# Mutating a nanobody against a Cx9C motif protein

This site asks a binder to handle several kinds of chemistry at once. Leucines and aromatic rings on the target's helices offer nonpolar surface, the adjoining loops expose backbone groups that need hydrogen-bond partners if buried, and an arginine adds positive charge. The target is the mitochondrial Cx9C motif-containing protein 4 from Agaricomycetes, possibly one domain of it, and the binder is a nanobody.

Target sequence: MAASDDPPCQTEACSLHDCLKKNTYAPDKCDRHLRNLYDCCQRMYDQSGGKGESTACPMPQVVARWIKAHPRK

Starting nanobody: QVQLQESGGGLVQAGGSLRLSCTTSGRTSIIYLLSWFRQAPGEEREFVGAIRWDSDITDYADSVKGRFTISRDNAKNTFYLQMNSLKTEDTAVYYCAAQKLPGGRDAEDYDYWGQGTQVTVSS

In silico complex, binder last:
Amino acid sequence: MAASDDPPCQTEACSLHDCLKKNTYAPDKCDRHLRNLYDCCQRMYDQSGGKGESTACPMPQVVARWIKAHPRK
Amino acid sequence: QVQLQESGGGLVQAGGSLRLSCTTSGRTSIIYLLSWFRQAPGEEREFVGAIRWDSDITDYADSVKGRFTISRDNAKNTFYLQMNSLKTEDTAVYYCAAQKLPGGRDAEDYDYWGQGTQVTVSS
Repeated sequence: MAASDDPPCQTEACSLHDCLKKNTYAPDKCDRHLRNLYDCCQRMYDQSGGKGESTACPMPQVVARWIKAHPRK
Repeated sequence: QVQLQESGGGLVQAGGSLRLSCTTSGRTSIIYLLSWFRQAPGEEREFVGAIRWDSDITDYADSVKGRFTISRDNAKNTFYLQMNSLKTEDTAVYYCAAQKLPGGRDAEDYDYWGQGTQVTVSS
């Protein structure tokens, strides 16, 4: 229930932070976790009409920009 | 949620040194990367350098490598930009900015911004 977590996307944020701690000098190894979190944050903003908030998520315009720059292959 | 405040700007002669400070407050545990940007009149904001919030890992723009150093004082919640061997081209408003997540070097990738501090390098 990721986008419905409290705070929203907390599960994805924890997974990413664990990965980043284990890969301090190679954060690119965490790209799947990063994508999962950005996707979750976008879903949360979509479901709340842009009015939702989460400490786990960047600002809406940052999320939108990242997703546009990293299309799924 | 996070507030950033720069200080330490001023007038300095070419070849001189200046140290800028960025004091952080609020919910700083959510920050992944803190960066310095600068903006000369009529130009876009330019990446200067960055430091990971919880480590000593730094990254610098080619134009400042070897001259500028970013450091942190965790006890004071303060980040520093030590600028040495200053050139007139370094004249700009300097900004402190923060990302919640790993992102790019573009200004649009940053969630929080300070108000800026002017650095003027005279010949």

All structures and outcomes here are computed predictions, and none comes from an experiment. Residues are numbered sequentially along each chain, not by an antibody scheme. Each mutant is made from the best design so far, the baseline, and compared with it.

## 1. Lysine 100 to phenylalanine

Lys100, in the binder's CDR3 loop, hydrogen-bonds to the backbone of target Cys57. With phenylalanine there, binding is expected to decrease relative to the baseline.

The mutant cannot be placed on the target with confidence. A phenyl ring cannot donate a hydrogen bond as lysine's amine can, which may explain the loss. Lysine stays.

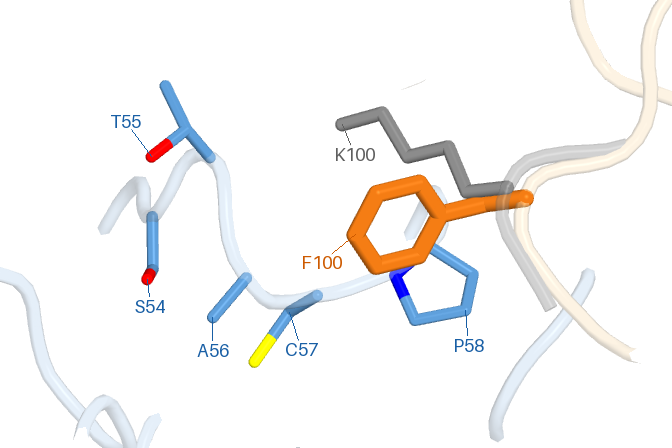
Lysine 100 to phenylalanine, laid onto the earlier design's pose, with the old side chain gray, the new one orange and target Ser54 through Pro58 blue. Dashes in these pictures mark polar contacts in a single prediction; the discussion ignores those that don't recur across predictions.

## 2. Aspartate 106 to glutamate

Asp106 in CDR3 rests against target Arg65 and forms a salt bridge with it. For the glutamate mutant, predicted affinity improves greatly.

Glu106 still lies against Arg65, though without the salt bridge. Binder Asp109 now packs against that arginine too, while binder Leu101 loses contact with target Leu34. The extra methylene may let the loop settle better while keeping its negative charge, but the contacts alone do not explain so large a gain. This mutant becomes the baseline.

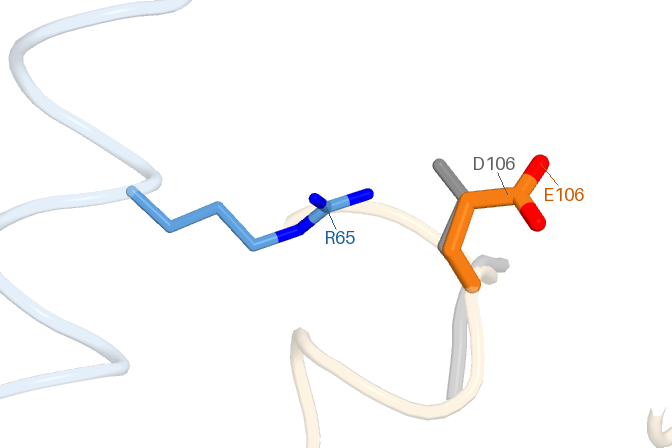
Aspartate 106 to glutamate, with target Arg65.

## 3. Lysine 100 to leucine

In the new baseline, binder Lys100 both packs against target Cys57 and bonds to its backbone. For leucine, the computed verdict on binding is strongly unfavorable.

Leu100 only grazes target Cys57 and Pro58, and the hydrogen bond is gone. A shorter, branched hydrocarbon apparently lacks the reach and polarity that this stretch of backbone needs. The mutation is dropped.

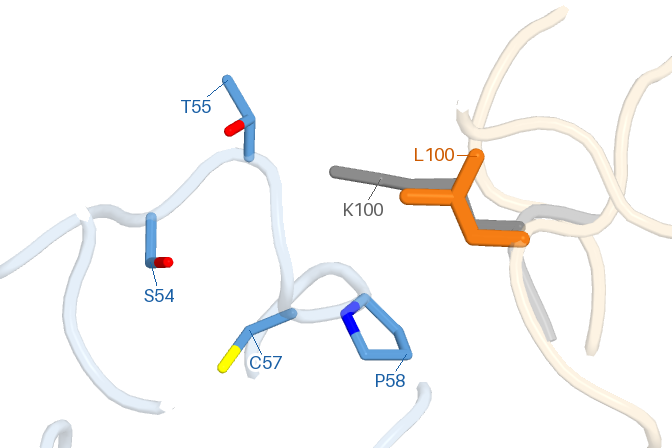
Lysine 100 to leucine, with target Ser54, Thr55, Cys57 and Pro58.

## 4. Glutamate 106 to histidine

Binder Glu106 lies against target Arg65. Once histidine replaces it, binding is expected to fall far below the baseline.

No reliable arrangement of the complex emerges. Both acids are accommodated here and the mostly neutral ring is not, so negative charge probably matters even without a direct salt bridge. Glutamate stays.

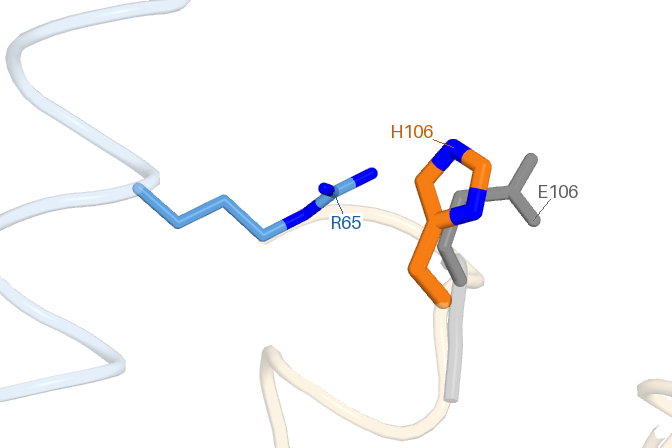
Glutamate 106 to histidine, with target Arg65.

## 5. Aspartate 109 to glutamine

Asp109 in CDR3 packs against target Arg65 and makes a salt bridge to it. For the glutamine mutant, modelled affinity declines sharply.

The structure is too uncertain to read new contacts from. Glutamine can still hydrogen-bond, but it is longer and uncharged, so the lost ion pair is the likely cost. The baseline stands.

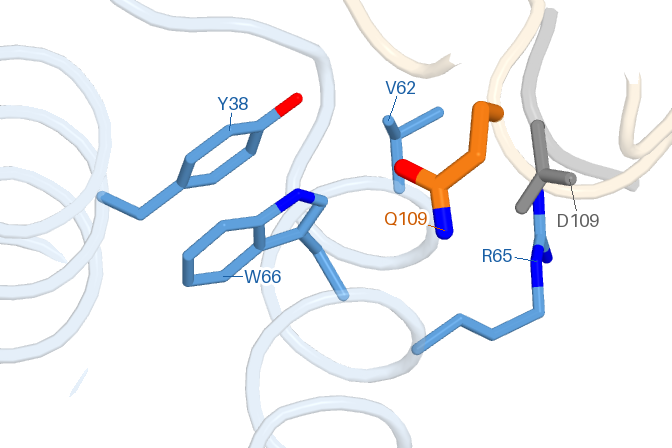
Aspartate 109 to glutamine, with target Tyr38, Val62, Arg65 and Trp66.

## 6. Aspartate 109 to lysine

The same binder aspartate, paired with target Arg65, now becomes lysine. The predicted effect on binding is highly unfavorable.

The nanobody finds no well-defined position. Reversing the charge would put a cation beside the arginine, presumably turning attraction into repulsion. Asp109 is kept.

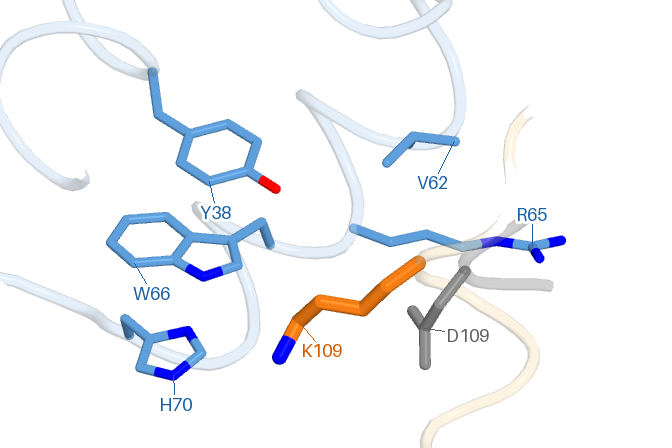
Aspartate 109 to lysine, with target Tyr38, Val62, Arg65, Trp66 and His70.

## 7. Lysine 100 to phenylalanine, alongside Glu106

Phenylalanine again replaces binder Lys100, this time in the Glu106 baseline, where the lysine touches target Cys57 and bonds to its backbone. Binding is expected to decrease steeply.

There is no trustworthy placement for this mutant. Aliphatic and aromatic replacements have both lost ground, which suggests that nonpolar bulk cannot stand in for a flexible, charged hydrogen-bond donor. Lysine remains.

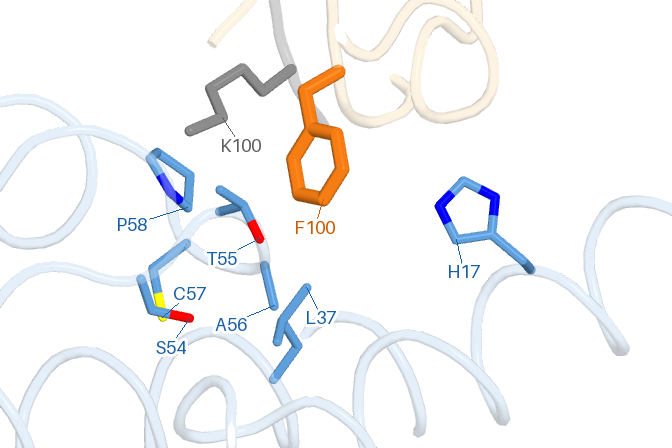
Lysine 100 to phenylalanine, with target His17, Leu37 and Ser54 through Pro58.

## 8. Glycine 103 to tyrosine

Gly103 in CDR3 just brushes target Tyr38 and Trp66. For the tyrosine mutant, predicted affinity drops a long way.

The model cannot settle on a binding mode. Light contact need not mean spare room: the ring may collide with the target's aromatics, or the loop may need backbone angles that only glycine adopts easily. Glycine stays.

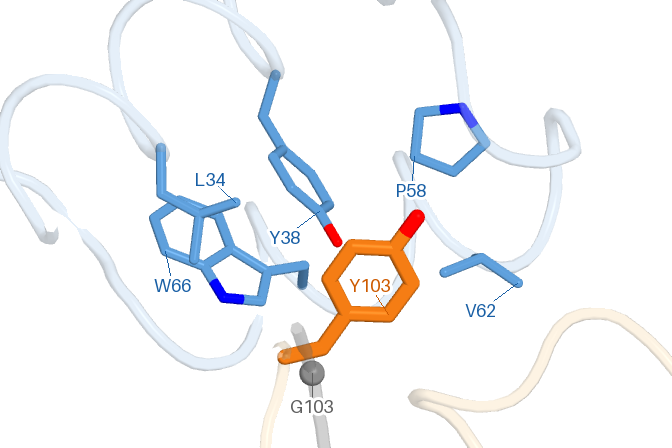
Glycine 103 to tyrosine, with target Leu34, Tyr38, Pro58, Val62 and Trp66.

## 9. Aspartate 111 to lysine

Asp111, late in CDR3, sits against target Pro58 and hydrogen-bonds to the backbone of target Met59. With lysine, the computed verdict on binding is very unfavorable.

The new contacts cannot be assigned reliably. A carboxylate can accept a hydrogen bond from a backbone amide and lysine's ammonium group cannot, so this link is probably broken. The baseline is unchanged.

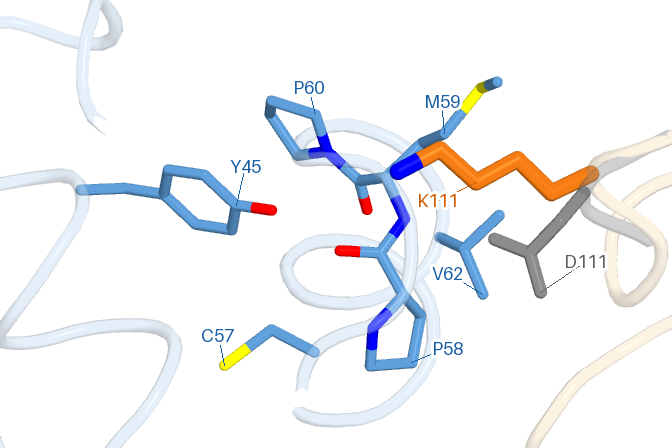
Aspartate 111 to lysine, laid onto the earlier design's pose, with target Tyr45, Cys57 through Pro60, and Val62.

## 10. Glycine 103 to isoleucine

Binder Gly103, in glancing contact with target Tyr38 and Trp66, now becomes isoleucine. Binding is expected to be much weaker than the baseline's.

The complex is again poorly defined. Two differently shaped side chains both do badly, consistent with tight space or a need for glycine's flexibility, although small replacements are untested. Gly103 is retained.

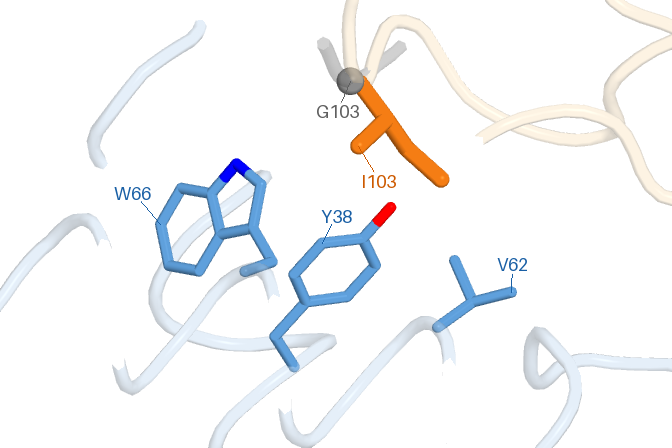
Glycine 103 to isoleucine, with target Tyr38, Val62 and Trp66.

## 11. Aspartate 111 to serine

Binder Asp111 contacts target Pro58 and the backbone of Met59. For the serine mutant, computed affinity declines heavily.

No convincing bound structure results. Serine is small, polar and neutral, so lysine's bulk and positive charge cannot be the whole story at this position. Both results point to a need for aspartate's carboxylate, and it stays.

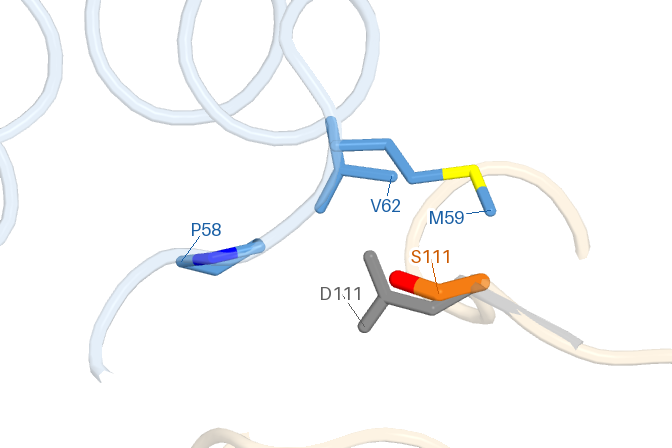
Aspartate 111 to serine, laid onto the earlier design's pose, with target Pro58, Met59 and Val62.

## 12. Proline 102 to glutamate

Pro102 in CDR3 packs against target Leu20 and Leu34, and its backbone hydrogen-bonds to target Tyr38. For glutamate, the binding prediction is strongly unfavorable.

How this mutant would sit is unclear. The mutation brings a charge to a nonpolar patch and removes a ring that stiffens the loop, and either could be responsible. Proline is kept.

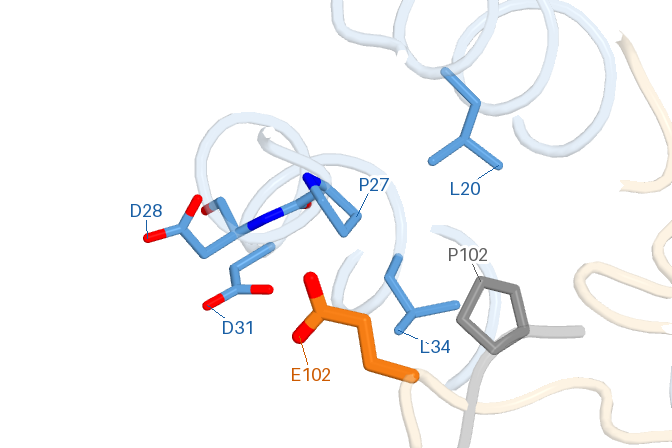
Proline 102 to glutamate, with target Leu20, Pro27, Asp28, Asp31 and Leu34.

## 13. Aspartate 109 to tryptophan

Binder Asp109, the salt-bridge partner of target Arg65, becomes tryptophan. With this mutation, binding is expected to decrease greatly.

The model offers no dependable complex. An indole can stack on arginine, but that apparently does not compensate here. Glutamine, lysine and tryptophan all remove the negative charge, which is the simplest explanation for their losses. Aspartate stays.

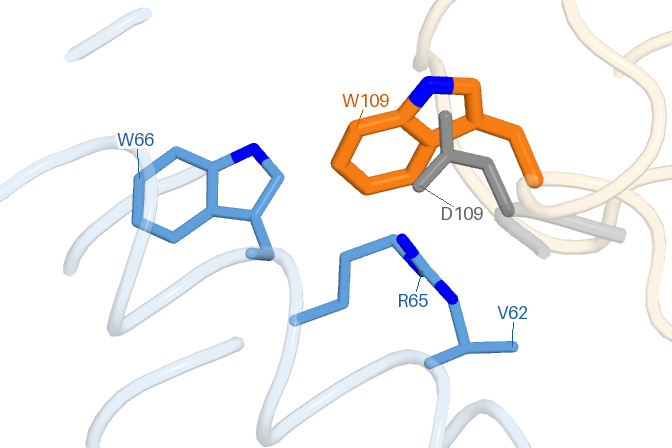
Aspartate 109 to tryptophan, with target Val62, Arg65 and Trp66.

## 14. Leucine 101 to tyrosine

Leu101 in CDR3 nestles against target Leu37, Tyr38 and Pro58. For the tyrosine mutant, predicted affinity improves.

Tyr101 keeps those partners, reaches target Leu16, Leu34 and Ala56 as well, and hydrogen-bonds to the Ala56 backbone. Next door, binder Pro102 gains contact with target Pro27 but gives up Leu34 and its backbone bond to Tyr38. The ring probably fills the hydrophobic pocket more completely, while its hydroxyl satisfies a backbone group that leucine's side chain cannot. Tyr101 joins Glu106 in the baseline.

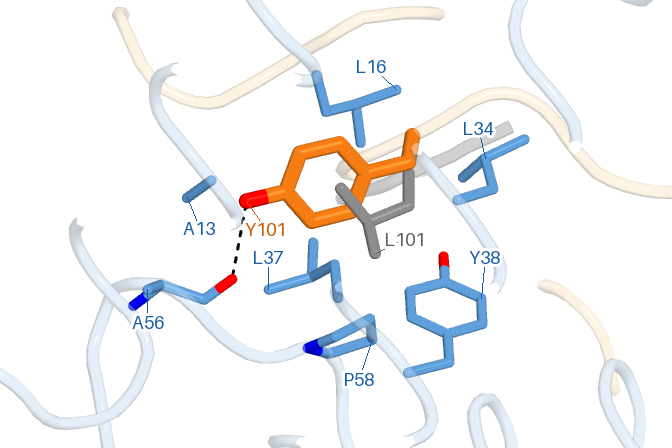
Leucine 101 to tyrosine, with target Ala13, Leu16, Leu34, Leu37, Tyr38, Ala56 and Pro58.

## 15. Alanine 107 to glutamate

Ala107 in CDR3 makes no consistent contact with the target. With glutamate, the predicted verdict on binding is about neutral.

Glu107 finds no lasting partner either, which probably explains why it is tolerated. Binder Glu108 gains a salt bridge to target Arg65, but this seems to add little, perhaps because acids already surround the arginine. The mutation is not carried forward.

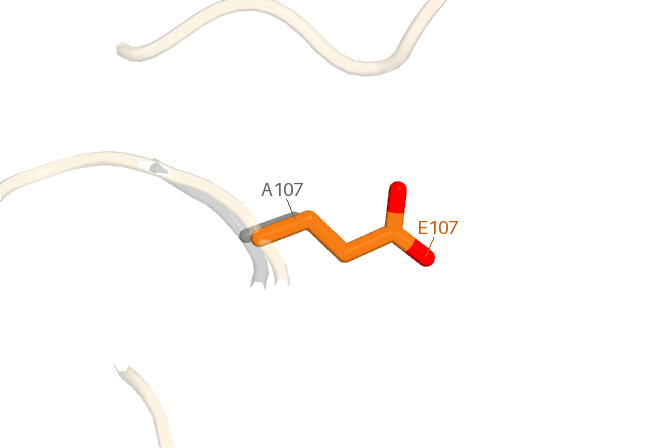
Alanine 107 to glutamate, with no target residue close enough to be drawn.

## 16. Tyrosine 32 to leucine

Tyr32, in the binder's CDR1, leans on target Leu20. Once leucine takes its place, binding is expected to drop far below the baseline.

The mutant has no clear binding geometry. Leucine is also hydrophobic, so the ring's reach or flat shape may be what counts, though the Leu20 contact hardly explains a loss this large. Tyrosine stays.

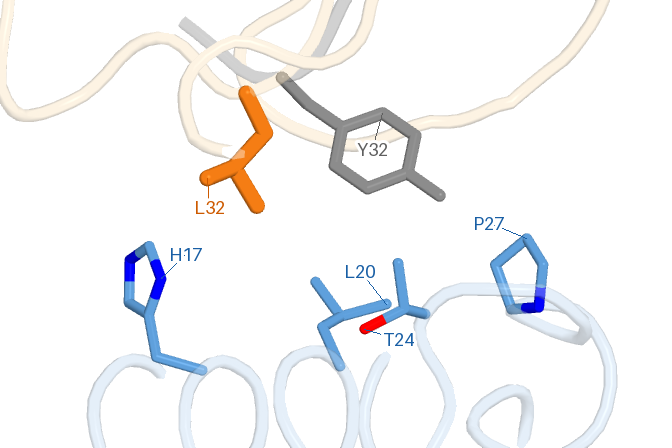
Tyrosine 32 to leucine, with target His17, Leu20, Thr24 and Pro27.

## The resulting design and what the predictions favor

The best design carries aspartate 106 to glutamate and leucine 101 to tyrosine. It is predicted to bind far better than the starting nanobody, with moderate confidence in the modelled interface.

Final nanobody: QVQLQESGGGLVQAGGSLRLSCTTSGRTSIIYLLSWFRQAPGEEREFVGAIRWDSDITDYADSVKGRFTISRDNAKNTFYLQMNSLKTEDTAVYYCAAQKYPGGREAEDYDYWGQGTQVTVSS

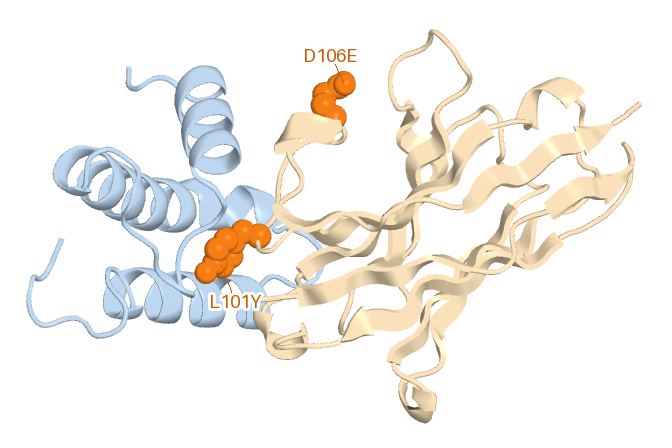
The whole final complex, with the target pale blue, the binder pale orange and the side chains that differ from the start as orange spheres.

CDR3 carries most of the interface. For the target's nonpolar surface, the predictions favor tyrosine at binder position 101, which packs among the leucines and bonds to the backbone of target Ala56, supported by binder Pro102 and Tyr32. Along the target's loop they favor polar partners for the backbone: binder Lys100 for Thr55 and Cys57, and binder Asp111 for Met59. Around target Arg65 they favor acids, glutamate at binder position 106 and aspartate at 109, while another at 107 brings no clear benefit. Binder Gln1, Arg27, Arg52, Ile57 and Glu108 also touch the target, but their preferences are untested.

The predictions argue against hydrophobic replacements at binder position 100, glutamate at 102, bulk at 103, leucine at 32, and removing the acid at 106, 109 or 111. The mutations they reward keep a residue's existing chemistry and extend its reach: a longer acid beside the arginine, and a larger, mostly nonpolar side chain with a polar tip in the pocket.